Interviewer: The target is the DNA ligase D-like protein, a predicted 3'-phosphoesterase, from Terracoccus luteus.

Its sequence is: MPEPARPAFVLHDHRRPTPHFDLRLEQDGVLRSWAVPRGLPTVTRDVRLAVPVADHDLDHLTYEDRHKTVADTGWWEEESADERRIVFVLHGRRGARRYALVRTDRDWILALSRFQPD

The starting minibinder is: SEEERRYFRRFVESILELAEQVGPNASVFFSLVRELIDLLESNRMDRAAERLRRRIRRAGNRREEMRELREFARELLREQ

A model of the two together, with the target as the first chain:
């Protein structure tokens, strides 16, 4: 049997209705999604707001229009997860970076891991 | 537009909720201020962003800074 495909991700740069990014992770046949107004963090001390939004169908991985473009894309891998925390690696256009999504109450924060893959 | 206001409100509400939960942690505080400043500026509310900067500068300690951030967020929600 063929191995399962690596799950995809996309980071959308969304200009309307309010400028933000959307991080979408393929999981269980859909794109689980968060609005991340400031995009992915670049330093460990700078955490980002991540607001959960509706799942999207997988055809959204490459979707673009006049207000929404693909800022990054590739595949992702889950390293650990529970209902309040997902540690994962995004394999994007410029390489691999490890992150954590941590749920507070309704919303999440997105942080860059101190430990990055080689 | 109504959709623009809804998104703006949702993001401000999220910042306020995080500010209420995390307390006076220095690194989270600066991240939350940056979230709100960037939100305001991306919505062409530069004067509001400068007002927030001034209120934070005038606060005497981190506890007061967090209070100012929360109060500013609440004021924005009442206006929207």
């Amino acid at each position: 049997m063929p191995e399962p495909a690596r799950p995809a991700f996309v980071l959308h740069d969304h200009r309307r209705p309010t400028p933000h990014f959307d991080l979408r992770l393929e999981q269980d046949g859909v794109l689980r999604s968060w609005a991340v107004p400031r995009g992915l963090p670049t330093v460990t001390r700078d955490v980002r707001l991540a607001v959960p939004v509706a799942d999207h169908d997988l055809d959204h991985l490459t979707y673009e229009d006049r207000h929404k473009t693909v800022a990054d894309t590739g595949w992702w891998e889950e390293e650990s997860a529970d209902e309040r925390r997902i540690v994962f690696v995004l394999h994007g256009r410029r390489g691999a970076r490890r992150y954590a999504l941590v749920r507070t109450d309704r919303d999440w924060i997105l942080a860059l891991s101190r430990f990055q893959p080689d | 537009s109504e959709e623009e206001r809804r998104y703006f409100r949702r993001f401000v509400e999220s910042i306020l909720e995080l500010a209420e939960q995390v307390g006076p942690n220095a690194s989270v505080f600066f991240s939350l201020v940056r979230e709100l400043i960037d939100l305001l500026e991306s919505n062409r509310m530069d004067r509001a962003a400068e007002r927030l900067r001034r209120r934070i500068r005038r606060a005497g300690n981190r506890r007061e800074e967090m209070r100012e951030l929360r109060e500013f967020a609440r004021e924005l929600l009442r206006e929207q």

Designer: All structures and binding outcomes here are computed predictions, untested by experiment.

Interviewer: Say whether E4Q/F8D in the binder raises binding.

Designer: It doesn't; predicted binding falls sharply. Gln4 gives up Glu4's contact with target Pro17, and the binder's Glu3 and Tyr7 leave that proline too, with Tyr7 also losing target His20. A new backbone hydrogen bond from Asp8 to target Thr18 apparently cannot compensate.

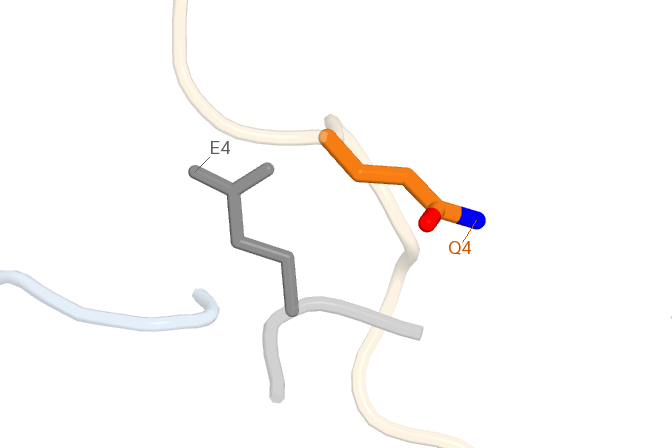
E4Q, with the old binder laid onto the new pose, the old side chain gray and the new orange; target residues, blue elsewhere, are too distant to draw. Only one of the repeated predictions is pictured each time, with dashes for its possible hydrogen bonds; the text follows the consensus of the predictions, so the two can differ.

Interviewer: How does binding shift, if at all, with S14W/E17Q/L18V?

Designer: It shifts far downward in the prediction, with no reliable placement on the target. Ser14 normally hydrogen-bonds to target Asp107, while Leu18 rests against target Thr104 and Ile109. Tryptophan may crowd the first site and valine fall short of the second.

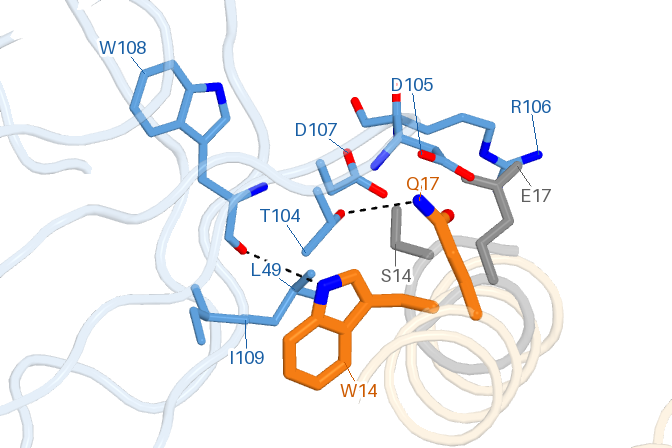
S14W and E17Q, with target Leu49 and Thr104 through Ile109.

Interviewer: Is R10E/F11L/Q21R a gain-of-affinity combination?

Designer: No, it reduces predicted affinity. Phe11 spans target His20, Ala35, Pro37 and Val51, whereas the smaller leucine reaches only Pro37. Glu10 loses the arginine's contacts, including a salt bridge to target Asp107. Those losses seem to outweigh Arg21's new salt bridge to target Asp105.

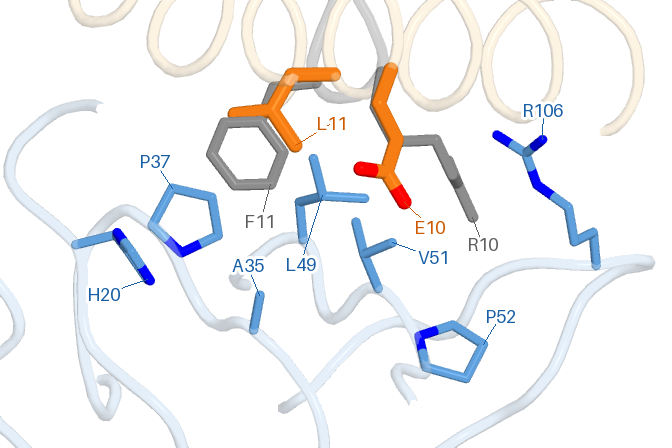
F11L and R10E, with target His20, Ala35, Pro37, Val51 and Arg106.

Interviewer: Is the E3M/S31D/S42T candidate predicted to bind more strongly?

Designer: No, it appears to bind much more weakly. Ser31's hydrogen bond to target Asp46 gives way to neighbouring negative charges, which probably repel. Thr42 also loses target Pro19, while Met3 keeps the contact with target Pro17.

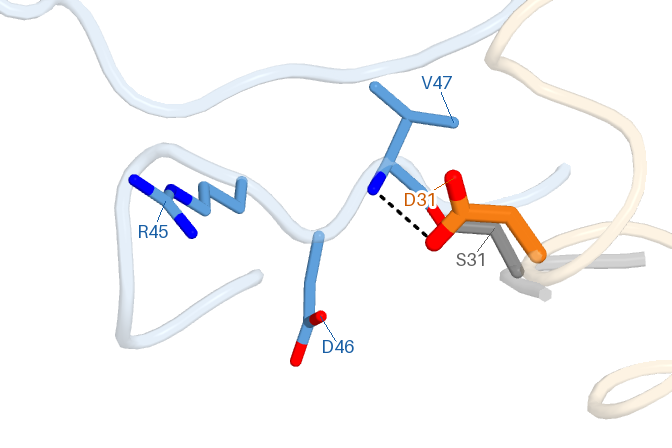
S31D, with target Arg45, Asp46 and Val47.

Interviewer: Is binding lost with Y7N/S31R/R34L?

Designer: Yes, predicted binding declines steeply, and the bound arrangement becomes uncertain. Asparagine removes the ring that Tyr7 lays against target Pro17 and His20. Arginine may be too long for Ser31's place beside target Val47, and leucine replaces a side chain that meets target Arg38. Any of these could contribute.

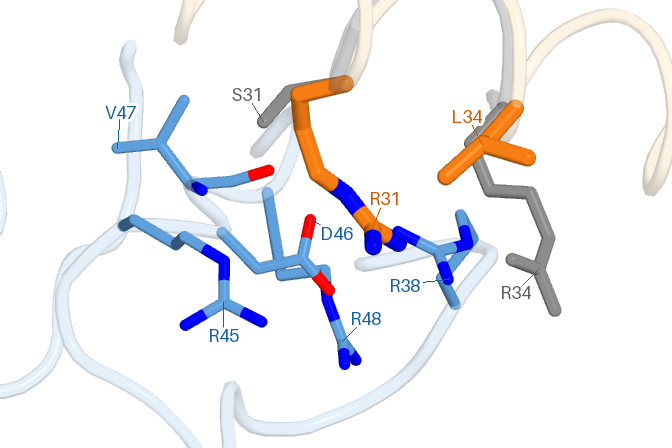
S31R and R34L laid onto the earlier design's pose, with target Arg38 and Arg45 through Arg48.

Interviewer: Does R10E/S31K/S42M weaken or strengthen binding?

Designer: It greatly weakens modelled binding, leaving no dependable complex to inspect. Glu10 cannot replace Arg10's salt bridge to target Asp107. Lys31 might complement target Asp46 in charge, but perhaps cannot fit where serine bonds to the backbone of target Val47.

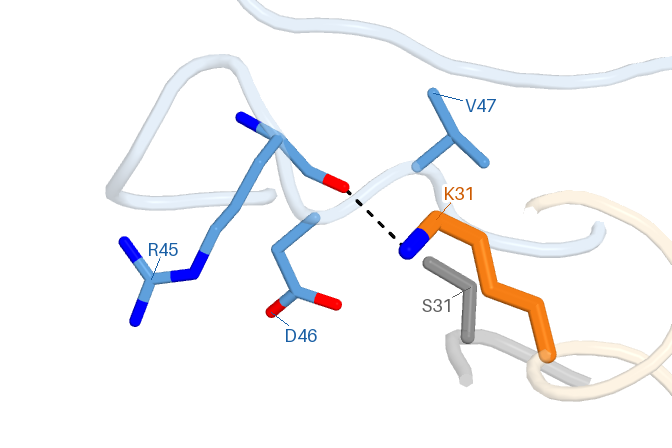
S31K, with target Arg45, Asp46 and Val47.

Interviewer: Say whether E35K/D38E raises binding.

Designer: It doesn't; predicted binding drops heavily, and the binder has no clear position. Its Glu35 and Asp38 normally flank target Arg38, with Asp38 forming a salt bridge and Glu35 also hydrogen-bonding to the backbone of target Leu49. Lysine probably breaks that bond and repels the arginine, though D38E's share is unknown.

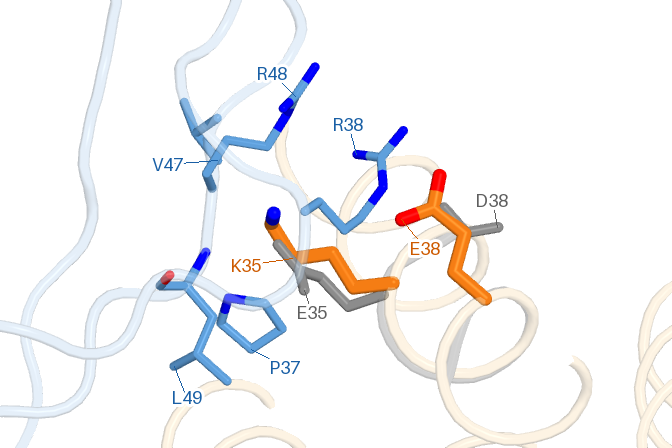
E35K and D38E laid onto the earlier design's pose, with target Arg38, Arg48 and Leu49.

Interviewer: Can you tell me how binding shifts with F11P/Q21L/D38S?

Designer: It is predicted to shift far downward, without a convincing docked structure. Proline removes Phe11's ring and may distort the first helix. Leu21 cannot keep glutamine's hydrogen bond to target Thr104, nor can Ser38 form a salt bridge with target Arg38.

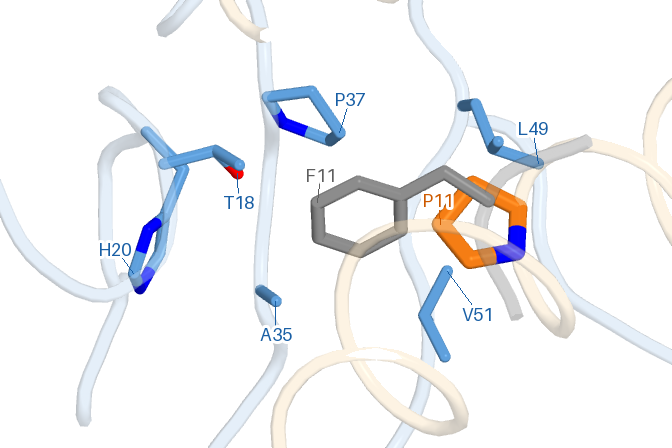
F11P, with target His20, Ala35, Pro37 and Val51.

Interviewer: Is E4S/E17R, again made on the starting design, a gain in affinity?

Designer: Yes, predicted affinity improves, and this becomes the best design so far. Ser4 hydrogen-bonds to the target's Thr18 and Pro17 backbone. Arg17 turns a like-charge pairing with target Asp107 into a salt bridge, despite lying near target Arg106. Binder Ile15 gains target Leu49, while binder Arg10 lets go of target Val51 and Asp107. Either edit could explain the gain, and both carry forward.

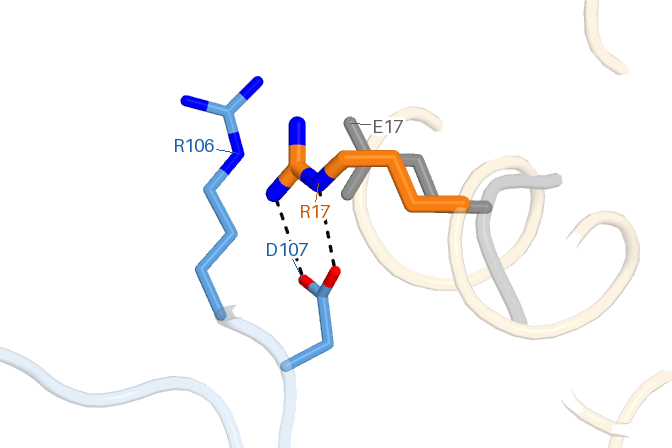
E17R, with target Arg106 and Asp107.

Interviewer: Is that design predicted to bind more strongly with E3I/R10I/F11Y added?

Designer: No, it appears to bind more weakly. Tyr11 gains target Leu49 but loses His20 and Ala35, suggesting that its hydroxyl displaces the ring. Ile10 lacks the hydrogen bond that Arg10 now makes to the backbone of target Pro52. Ile3 stays against target Pro17.

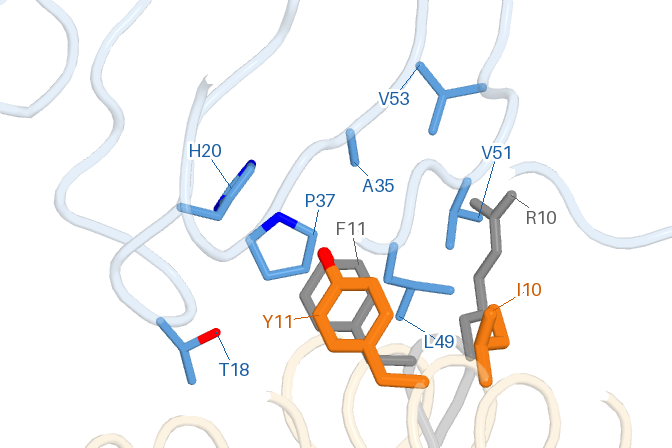
F11Y and R10I, with target His20, Ala35, Pro37, Leu49 and Val51.

Interviewer: Is binding lost with R10E/R17E/S42A?

Designer: Yes, computed binding declines severely. Glu17 forms a salt bridge with target Arg106, but sits near target Asp105 and Asp107, so this loop may prefer a positive partner overall. Glu10 loses the bond to target Pro52, and Ala42 no longer meets target Pro19.

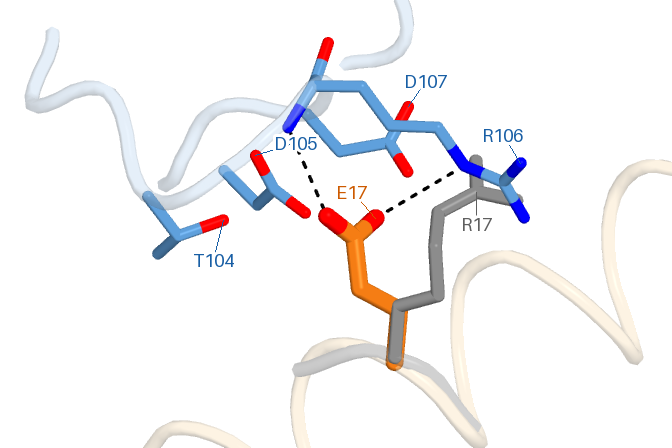
R17E, with target Thr104, Asp105, Arg106 and Asp107.

Interviewer: Does S31Q/L39V weaken or strengthen binding?

Designer: It weakens predicted binding greatly. Gln31 still touches target Asp46 and Val47 but loses serine's hydrogen bonds to them, so polarity alone seems insufficient at the wrong length. Leu39 only grazes target Thr18, though valine there might also unsettle the binder's helix.

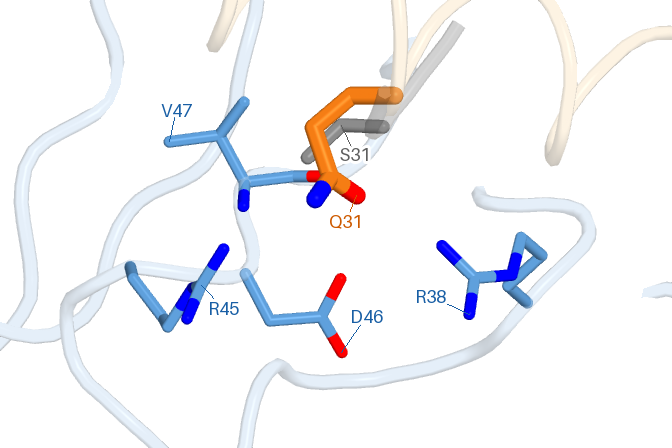
S31Q, with target Arg38, Arg45, Asp46 and Val47.

Interviewer: Say whether L18F/R34Q raises binding.

Designer: It doesn't; expected binding is far lower. Phe18 adds contacts with target Leu49 and Trp108, but binder Ile15 loses Leu49, and binder Arg17 no longer nestles against target Arg106 and Asp107. The larger ring may push its neighbours away. Gln34 keeps contact with target Arg38, but could share the blame.

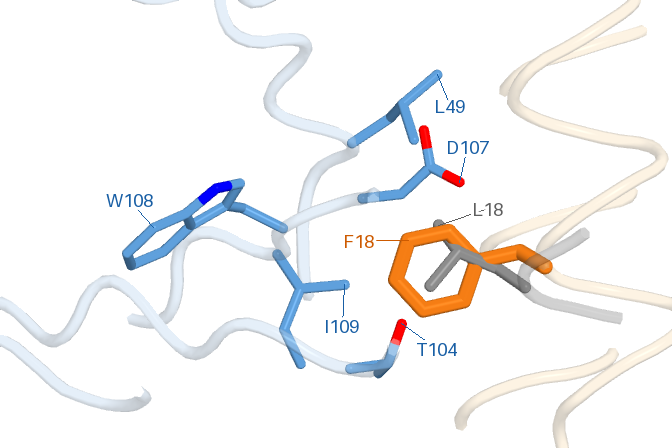
L18F, with target Leu49, Thr104, Asp107, Trp108 and Ile109.

Interviewer: How does binding shift, if at all, with E3R/S14N/S42V?

Designer: Predicted binding shifts far downward, and no trustworthy complex emerges. Asparagine may be too large for Ser14's place by target Leu49 and Asp107. The other edits alter side chains facing target Pro17 and Pro19, so the cause stays open.

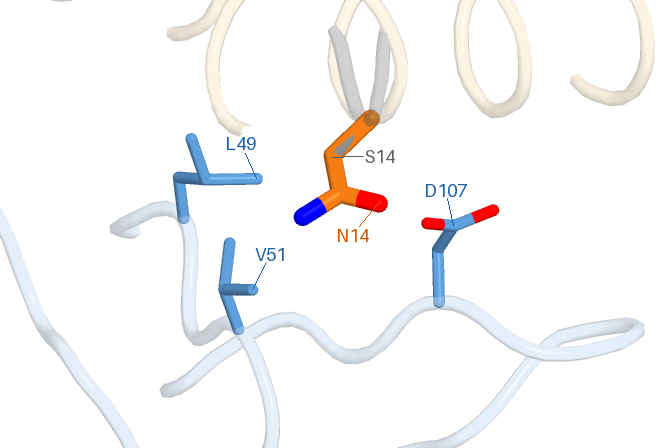
S14N laid onto the earlier design's pose, with target Leu49, Val51 and Asp107.

Interviewer: Is S4R/Y7M/S42N a gain-of-affinity combination?

Designer: Yes, modelled affinity improves, and these edits join the best design so far. Met7 keeps tyrosine's contacts with target Pro17 and His20 and adds Thr18, perhaps because a flexible chain follows that loop better. Arg4 retains the hydrogen bond to target Pro17's backbone but loses the one to Thr18, and Asn42 stays against target Pro19. No single edit can take the credit.

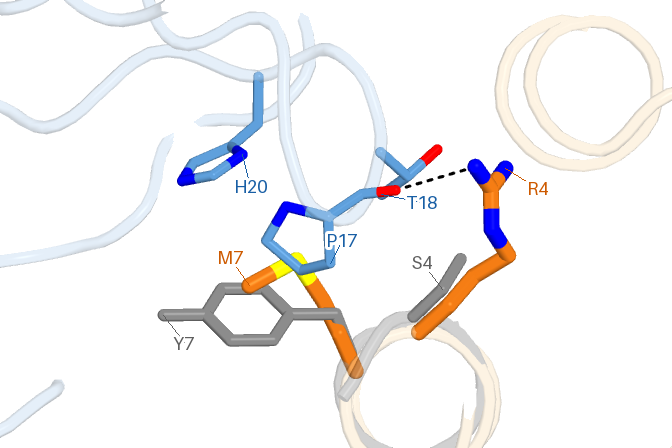
Y7M and S4R, with target Pro17, Thr18 and His20.

Interviewer: Is a candidate adding A19V/P24G/A48E predicted to bind more strongly?

Designer: Yes, it appears to bind more strongly, and the edits are kept. None of these positions holds a contact with the target before or after, so direct contacts don't explain it. Binder Phe11 gains target Leu49 as binder Ser14 loses it, and binder Val22 reaches target Thr104, which may reflect a small adjustment of the helices.

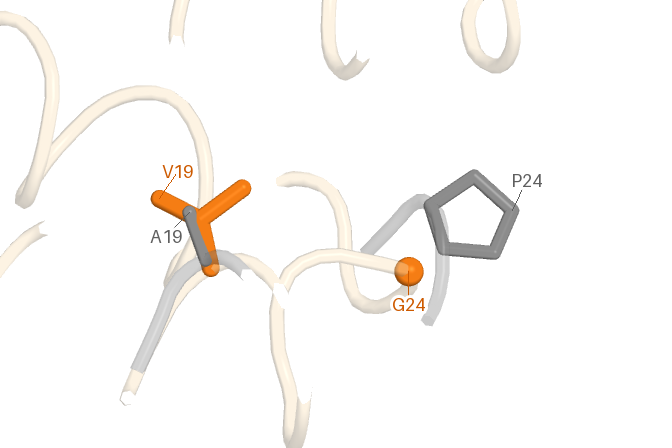
A19V and P24G, with no target residue near enough to draw.

Interviewer: Which design comes out best overall?

Designer: That candidate, which is predicted to bind far better than the start. It carries E4R/Y7M/E17R/A19V/P24G/S42N/A48E, and its interface is modelled with confidence.

Its sequence is: SEERRRMFRRFVESILRLVEQVGGNASVFFSLVRELIDLLENNRMDREAERLRRRIRRAGNRREEMRELREFARELLREQ

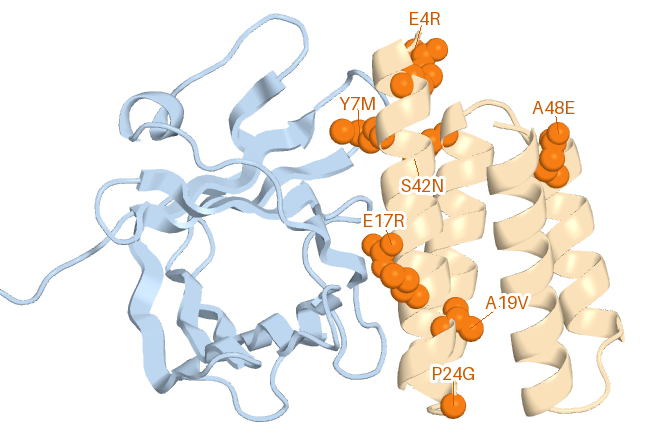
The whole final complex, with the target pale blue, the binder pale orange and side chains that differ from the start as orange spheres.

Interviewer: What does this target want from a binder?

Designer: The predictions favor a hydrophobic centre bordered by well-matched polar contacts, though the edits come in groups, so each preference is an inference. On the binder's first helix, Phe11 covers target His20, Ala35, Pro37, Leu49 and Val51. Ile15 also meets target Leu49, and Leu18 suits target Thr104 and Ile109. Target Asp107 pairs with a small hydrogen-bonding residue at binder position 14 and arginine at 17, while binder Arg10 and Gln21 bond to the target's backbone. The target's Pro17 loop accepts a hydrogen-bond donor such as serine or arginine at position 4 and methionine at 7.

On the second helix, the predictions favor a short serine at 31 for the backbone of target Val47, and acidic residues at 35 and 38 beside target Arg38. They disfavor candidates with larger side chains at binder positions 14, 18 or 31, negative charge at 10, 17 or 31, lysine at 35, or leucine, tyrosine or proline in place of Phe11.